The target is a PRC-barrel domain-containing protein.

Target sequence: MSDNIWGYQETSGHAAGADLIGYKVEATDGHIGKVDKHSDEVDSAYLVVDTGVWIFGKHVLLPAGTVQSIDADEQKIFVNLTKEQIKESPEFDKDKHVGDTGYHQQVGEYYNRNRSA

Starting antibody Fv, numbered sequentially along each chain: VH: EVQLQESGPSLVKPSQTLSLTCSVTGDSVTSEIWSWIRKFPGNKLEYMGYIFWDGNIYYHPSLKSRISITRDTSKNQYYLQLNSVTTEDTATYYCARDPEEYWGQGTSVTVSS VL: DIVLTQSPATLSVTPGDSVSLSCRASQSVGGFIHWYQQKSHESPRLLIKYDDELNSGIPSRFSGSGSGTDFTLSINSVETEDFGMYFCQQSKYLPQTFGGGTKLEIK

Folding the sequences together gives this model.
């Protein structure tokens, strides 16, 4: 992952302006959900992923730096995280935490500590 | 390979409790999500409830007052208990692991006097 | 509860025909529709997961498509082993629900 967890890695294949809504998101050990929203704001890029019932039954926020690659042909995003790592992240409330600097700092610190898998 | 096998009675009288066991091999019942699903005469399928990896449980609202799902991690099994059964509970009962790639063979249960 | 309405209820075809089975949801469940086949005296078999992903070991004549509330399972060149029941299922909302099924039968 890059030094800036809030930015896409150069190797991810992210294209500026790409619409990622609806892309499926894959952890190293399986499917986790689909992109519901995303932000490409400089130093604050992220995905909001709807995990459905099978995974977490809620939305999660993934900083862009956790993205390993994007496959536009299959509309899939691969993150270099396990489902367990995402499950243990700071709980995301999609109505309160989008744009919340405190939450973003907390989740960024979490993924910086736990991205060495 | 993950395998699931249901076991329990094939005939239960009305007002009694239906008790089923799902025996799991090839995976731990503390991983993923483990469910009970039933198929009624007429091919209607219904999720009854789930036990999650962390022990949290969800029950279908229509069954909440009479259903219990539990597990025994030392035996790698999980269980269904359905109280106060009626003839409307006659169905084939399946255990399954979510994602729904793995199902047991199913066990037919008839509720009859 | 999310209602999944499958149509037609029965589809009579000859082997070699191509068919499409419909599943309509009462609310948006895109990204979370799965398709199962169930033959007599067998447990359900997962064919398609997450709208359009072919499950491992499933023949490529099966495919899924759709979004939002409208979904389709397609079988290209039906084979004799394909006859049976087909169910869609949603995993977006609790309780998870199944459609009423489509019976694929020989004409």
């Amino acid at each position: 992952m890059s030094d800036n967890i809030w930015g896409y890695q150069e190797t991810s294949g992210h294209a500026a302006g790409a619409d990622l809504i609806g892309y499926k998101v894959e952890a190293t050990d399986g499917h986790i959900g689909k992109v519901d929203k995303h932000s490409d704001e400089v130093d604050s890029a992220y995905l909001v992923v709807d995990t459905g019932v099978w995974i977490f039954g809620k939305h999660v926020l993934l900083p862009a730096g956790t993205v390993q690659s994007i496959d536009a042909d299959e509309q899939k995003i691969f993150v270099n995280l396990t489902k367990e790592q995402i499950k243990e992240s700071p709980e995301f409330d999609k109505d309160k935490h989008v744009g919340d600097t405190g939450y973003h700092q907390q989740v960024g610190e979490y993924y910086n500590r736990n991205r060495s898998a | 390979e993950v395998q699931l096998q249901e076991s329990g009675p094939s005939l239960v009288k009305p007002s009694q409790t239906l008790s089923l066991t799902c025996s799991v091999t090839g995976d731990s019942v503390t991983s993923e999500i483990w469910s009970w699903i039933r198929k009624f005469p007429g091919n209607k399928l219904e999720y009854m409830g789930y036990i999650f990896w962390d022990g949290n449980i969800y029950y279908h609202p229509s069954l909440k007052s009479r259903i219990s799902i539990t597990r025994d991690t030392s035996k790698n099994q999980y269980y269904l208990q359905l109280n106060s059964v009626t003839t409307e509970d006659t169905a084939t009962y399946y255990c399954a692991r979510d994602p729904e790639e793995y199902w047991g063979q199913g066990t037919s249960v008839t509720v009859s006097s | 509860d999310i209602v999944l309405t499958q149509s037609p209820a029965t589809l009579s075809v000859t082997p070699g025909d191509s068919v499409s089975l419909s599943c309509r949801a009462s609310q948006s469940v895109g990204g979370f529709i799965h398709w199962y086949q169930q033959k007599s005296h067998e447990s359900p078999r997962l064919l398609i997961k997450y709208d359009d992903e072919l499950n491992s070991g499933i023949p490529s004549r099966f495919s899924g498509s759709g979004s939002g509330t409208d979904f389709t399972l397609s079988i290209n060149s039906v084979e004799t082993e394909d006859f049976g029941m087909y169910f869609c299922q949603q995993s977006k909302y609790l309780p998870q629900t199944f459609g009423g099924g489509t019976k694929l039968e020989i004409k």

All structures and binding outcomes described here come from prediction, and none has been measured.

## Mutant 1: VL G30→S

VL G30 in CDR-L1, which forms a backbone hydrogen bond with target K34, becomes serine. The modelled interaction is essentially unchanged, and the starting design remains the parent sequence. Serine makes the same bond, which probably has little need of a side chain.

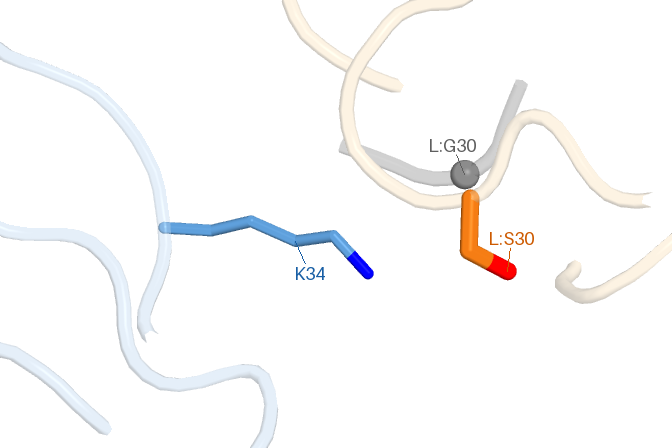
VL G30→S beside target K34, with the old side chain in gray, the new one in orange and target residues in blue. Throughout, dashed lines are the polar contacts of just the one model drawn; the text counts only contacts that most of the models share.

## Mutant 2: VL Y93→H

Histidine replaces VL Y93, a CDR-L3 residue that only grazes target V53. This mutant is expected to be a stronger binder and becomes the parent sequence.

VL H93 is just as peripheral, but contacts change elsewhere. VH F52 and N56 now meet target F56, and VL F32 reaches target G33, while VH W53 leaves target F56 and both VH D98 and VL S91 leave target W54. The benefit may therefore be indirect.

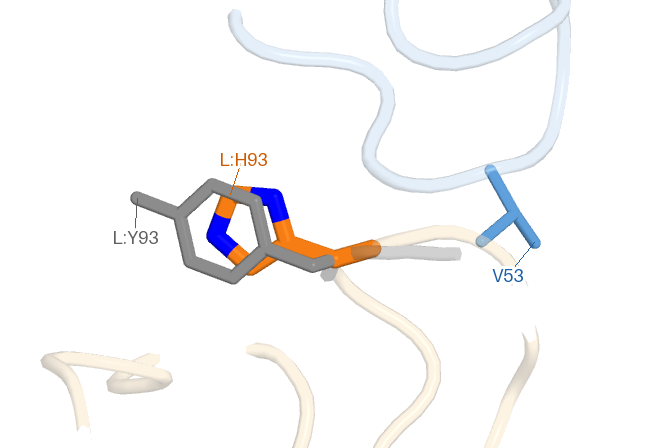
VL Y93→H beside target V53.

## Mutant 3: VH W53→Y

In CDR-H2, VH W53 lies against target W54 and the helix residue K87. With tyrosine in its place, predicted binding stays about level, and the mutation is not kept. The smaller ring retains target K87 but loses W54, while VH I33 picks up target V53. The full tryptophan ring system appears dispensable.

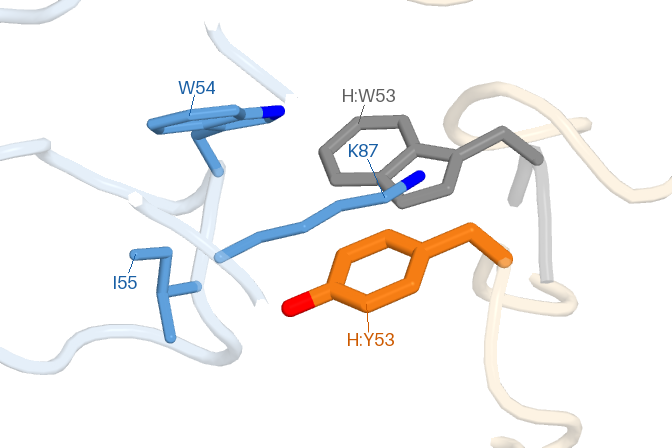
VH W53→Y with target W54, I55 and K87.

## Mutant 4: VH N56→K

VH N56 in CDR-H2 rests against target F56 and is changed to lysine. The modelled interaction gets stronger, so the mutation is carried forward. Lysine touches the same residue and gains no new partner. Its long aliphatic stem may suit the aromatic ring better, though the contacts alone do not explain the gain.

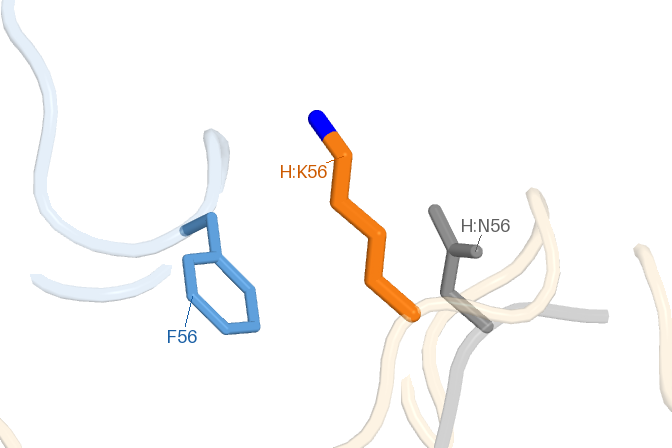
VH N56→K beside target F56.

## Mutant 5: VL F32→L

Leucine replaces VL F32 in CDR-L1, whose ring covers target strand residues G33, K34 and D50 and loop residues T51 and G52. The mutant is expected to be a much weaker binder, and the parent sequence stands.

Leucine only brushes target H31 and G52, and VL E53 loses its packing against target K24. The target's glycines leave backbone accessible, which a flat ring probably covers better than a branched side chain.

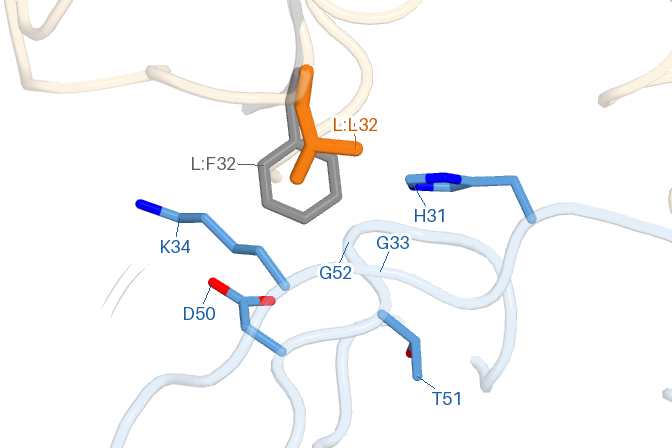
VL F32→L with target H31, G33, K34, D50, T51 and G52.

## Mutant 6: VL Y50→E and VL K92→T

VL Y50 in CDR-L2, which contacts target H31 and has a backbone hydrogen bond with target K24, becomes glutamate. VL K92 in CDR-L3, which forms a salt bridge with target D50 near the like-charged target K34, becomes threonine. The modelled interaction gets far weaker, and neither mutation is kept.

VL E50 retains both contacts, but VL T92 has no salt bridge and only skims target D50, G52 and V53. The binder shifts: VH E32 loses a salt bridge with target K83, and VH F52 and K56 leave target F56. New contacts from VH I33, W53 and D98 to the target loop apparently do not compensate. Either mutation could be responsible.

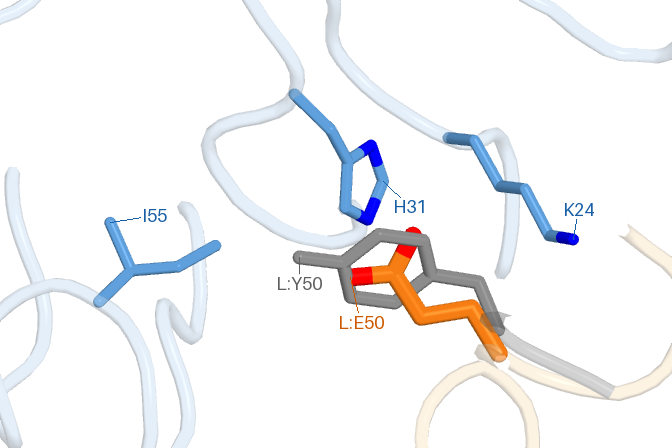
VL Y50→E with target K24, H31 and I55.

## Mutant 7: VL L94→F

VL L94 in CDR-L3 sits against target V53 and F56 and is mutated to phenylalanine. Little changes in predicted strength, so leucine stays. The ring keeps both partners, suggesting that either hydrophobic side chain serves. The salt bridge from VL E53 to target K76 is lost without evident net cost.

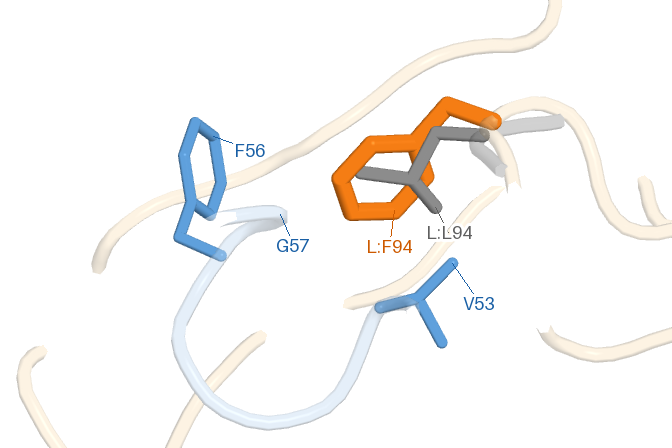
VL L94→F with target V53, F56 and G57.

## Mutant 8: VH F52→T

Threonine replaces VH F52, a CDR-H2 residue in contact with target F56. A weaker binder is expected, and the parent sequence is retained. Threonine still reaches target F56, and VH Y50 joins it there, but a small polar side chain is probably a poor substitute for contact between two aromatic rings.

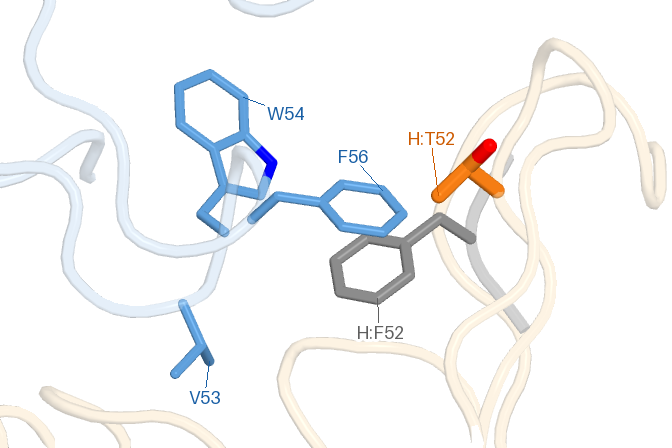
VH F52→T with target V53, W54 and F56.

## Mutant 9: VL F32→R

VL F32, spanning target G33, K34 and D50 through G52, is changed to arginine. The modelled interaction weakens sharply, and the mutation is dropped.

Arginine hydrogen-bonds to the backbone of target I32 and T51 but packs against T51 alone, while VH I33 gains target V53. The new bonds seem unable to repay the loss of broad ring coverage, perhaps because partly burying a charge is costly.

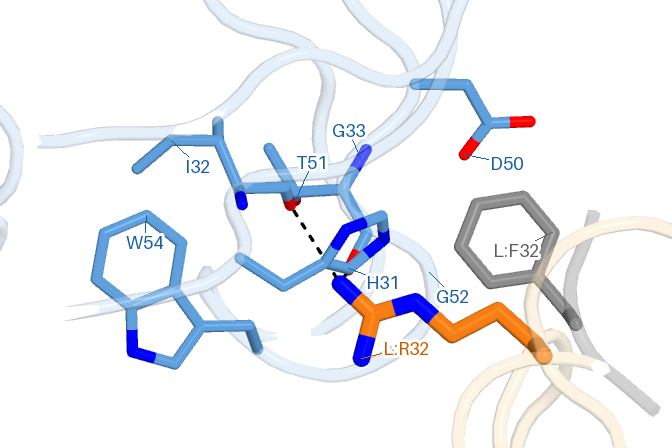
VL F32→R with target residues including I32, G33, D50, T51 and G52.

## Mutant 10: VL L94→M

Methionine takes the place of VL L94 against target V53 and F56. The mutant is expected to bind about as well as the parent sequence and is not adopted. Both contacts persist, consistent with a site that accepts hydrophobic side chains of different shapes.

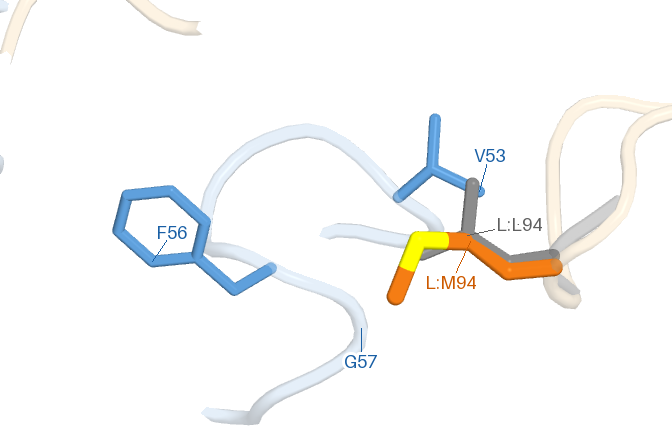
VL L94→M with target V53, F56 and G57.

## Mutant 11: VL Y50→D

VL Y50, with its backbone bond to target K24 and its contact with target H31, becomes aspartate. The modelled interaction gets weaker, so tyrosine stays.

Aspartate preserves both contacts and also packs against target K24, so no lost partner explains the result. A ring may suit target H31 better, or another acid may be unfavorable near VL D52 and E53. Either effect could also apply to the glutamate in mutant 6.

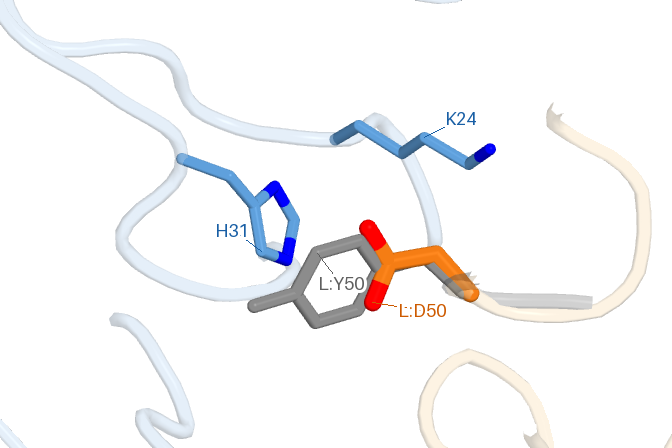
VL Y50→D with target K24 and H31.

## Mutant 12: VH F52→P

VH F52, which leans on target F56, is mutated to proline. The result is expected to be a far weaker binder and is set aside. Proline makes no lasting contact with the target and may also distort CDR-H2. This plausibly explains why it costs more than threonine, which still reaches target F56.

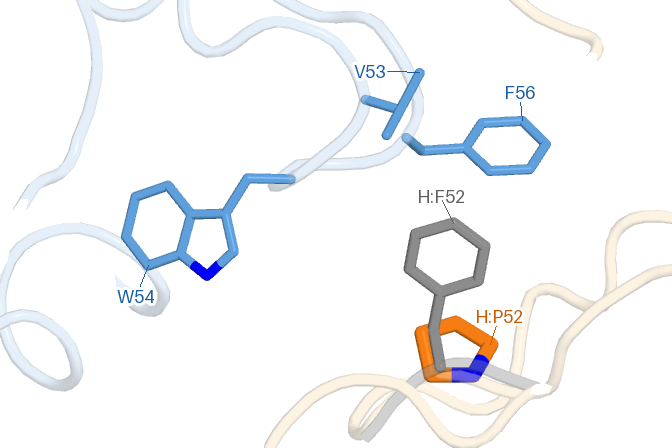
VH F52→P with target V53, W54 and F56.

## Mutant 13: VH D98→E and VL Q96→E

Glutamate replaces both VH D98 in CDR-H3, which has no stable target contact in the parent sequence, and VL Q96 in CDR-L3, which touches target V53. Together they make the modelled interaction stronger, and both enter the parent sequence.

VH E98 lightly touches target V53, VL E96 stays against it, and VH E32 gains a salt bridge with target K87. That bridge may contribute, but neither mutation can be credited alone.

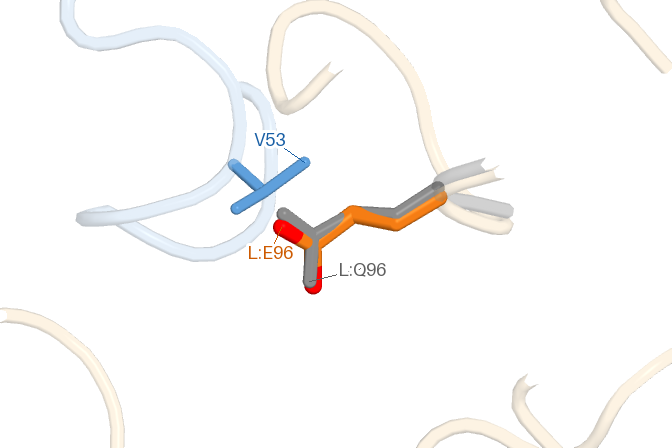
VL Q96→E beside target V53.

## Mutant 14: VL F32→S

Serine is substituted for VL F32 over target G33, K34 and D50 through G52. Predicted binding becomes much weaker, and phenylalanine is retained. Serine holds no consistent target contact, and moving VL K92 away from the like-charged target K34 does not make up for it. With aliphatic, charged and small polar replacements all faring poorly, the ring itself appears important.

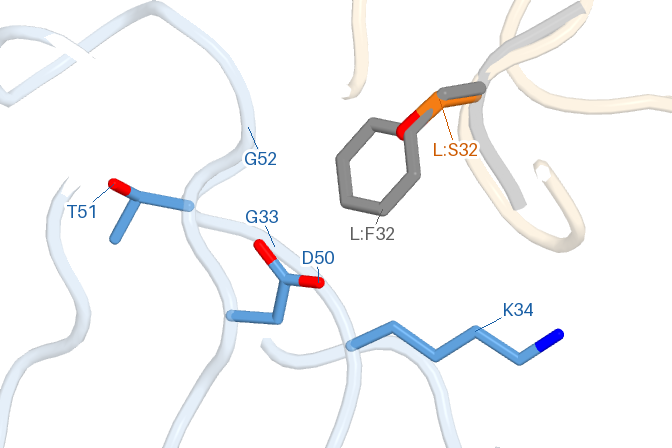
VL F32→S with target G33, K34, D50, T51 and G52.

## Mutant 15: VL L94→F

VL L94, still against target V53 and F56, becomes phenylalanine in the parent sequence that now carries VH E98 and VL E96. The modelled interaction holds steady, and the mutation is not kept. The ring extends to target G57 as well as both earlier partners, but the extra reach seems to add little.

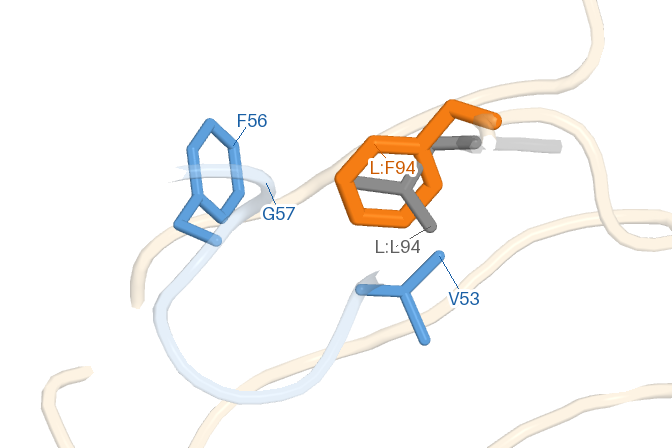
VL L94→F beside target V53, F56 and G57.

## Mutant 16: VL E53→D

VL E53 in CDR-L2 lies against target K24, forms salt bridges with target K24 and K76, and sits near the like-charged target E26. Shortening it to aspartate leaves expected binding about the same, so the parent sequence stands. All these contacts survive, suggesting that either length of acid can reach the lysines.

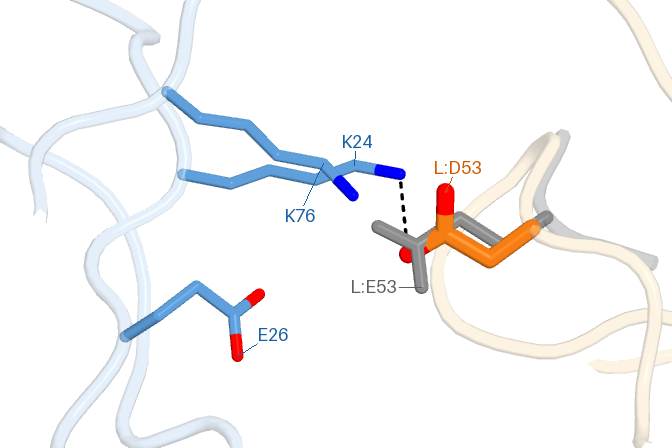
VL E53→D with target K24, E26 and K76.

## Mutant 17: VH E100→L and VL E96→L

Leucine replaces both VH E100 in CDR-H3, which lacks a persistent target contact, and VL E96, which touches target V53. This mutant is expected to be a much weaker binder, and both glutamates stay.

VL L96 keeps target V53, and VH L100 grazes target W54. That tryptophan also gains packing from VL H34 and VH E98, plus a hydrogen bond from the latter. However, VH E32 loses its salt bridges with target K83 and K87, and VH F52 leaves target F56. These losses probably outweigh the gains, though each mutation's share is unknown.

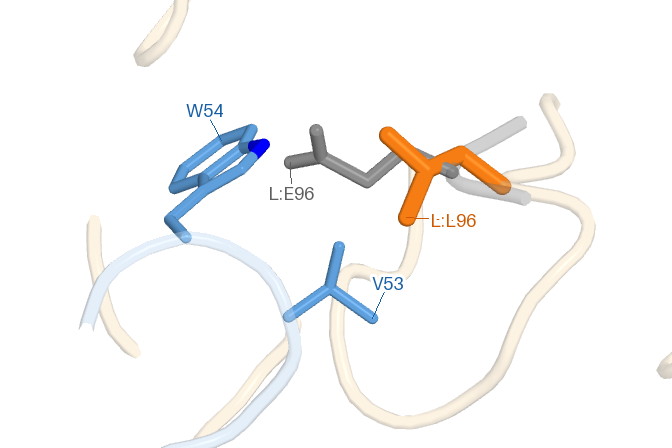
VL E96→L with target V53 and W54.

## Mutant 18: VH F52→Y and VL L94→F

VH F52, against target F56, becomes tyrosine, while VL L94, against target V53 and F56, becomes phenylalanine. The modelled interaction is about as strong as before, and the pair is not adopted.

VH Y52 keeps target F56 and adds a hydrogen bond to the backbone of target V53. VL F94 adds target G57, while VL F32 loses target G33. Tyrosine is probably tolerated because it preserves the ring that threonine and proline lack.

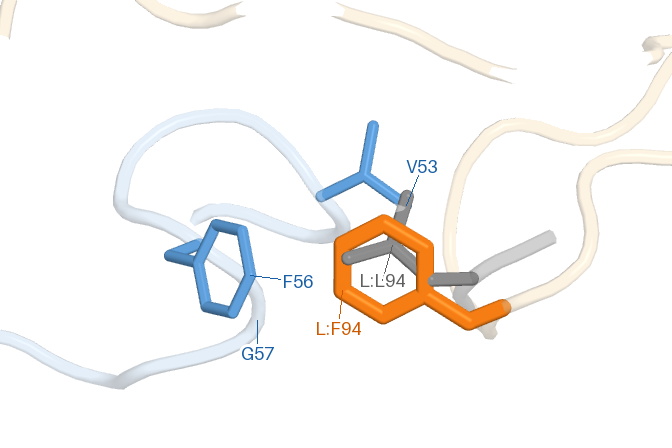
VL L94→F with target V53, F56 and G57.

## Resulting design and target preferences

The best design is mutant 13, which carries VH N56→K, VH D98→E, VL Y93→H and VL Q96→E. It is expected to be a far stronger binder than the starting Fv, and its interface is predicted with confidence.

Final sequence: VH: EVQLQESGPSLVKPSQTLSLTCSVTGDSVTSEIWSWIRKFPGNKLEYMGYIFWDGKIYYHPSLKSRISITRDTSKNQYYLQLNSVTTEDTATYYCAREPEEYWGQGTSVTVSS VL: DIVLTQSPATLSVTPGDSVSLSCRASQSVGGFIHWYQQKSHESPRLLIKYDDELNSGIPSRFSGSGSGTDFTLSINSVETEDFGMYFCQQSKHLPETFGGGTKLEIK

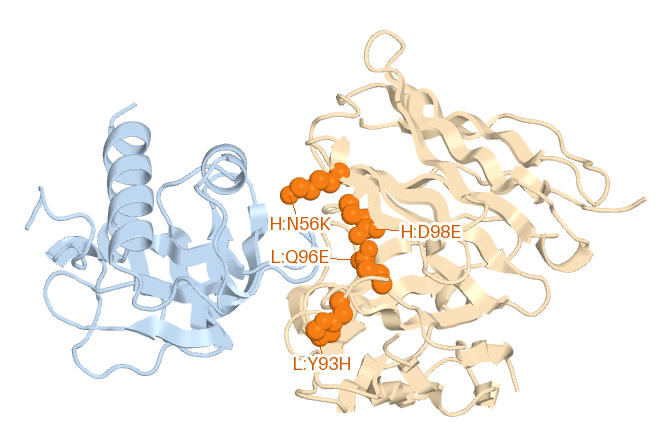
The final complex, with the target in pale blue, the binder in pale orange and side chains that differ from the start as orange spheres.

The predictions favor aromatic side chains at three positions: VL 32 over the target patch formed by G33, K34 and D50 through G52, VH 52 against target F56, and VL 50 against target H31. The target's hydrophobic loop, V53 through F56, is further enclosed by VH I33, W53, K56 and Y58 and by VL L94 and E96, with a backbone hydrogen bond from VL S91. VL 94 accepts leucine, methionine or phenylalanine, and VH 53 accepts tryptophan or tyrosine.

Complementary charges surround this core in the models. VH E32 pairs with target K83 and K87, VL D52 with target K24, either acid at VL 53 with target K24 and K76, and VL K92 with target D50. The predictions also favor lysine at VH 56, histidine at VL 93, and glutamates at VH 98 and VL 96 taken together, although the direct contacts at these positions change little.

They disfavor replacing the three key rings with nonaromatic residues, even where new hydrogen bonds form. The combinations to avoid are VL Y50→E with K92→T, and leucines at both VH 100 and VL 96, each of which is predicted to cost salt bridges and packing on target F56.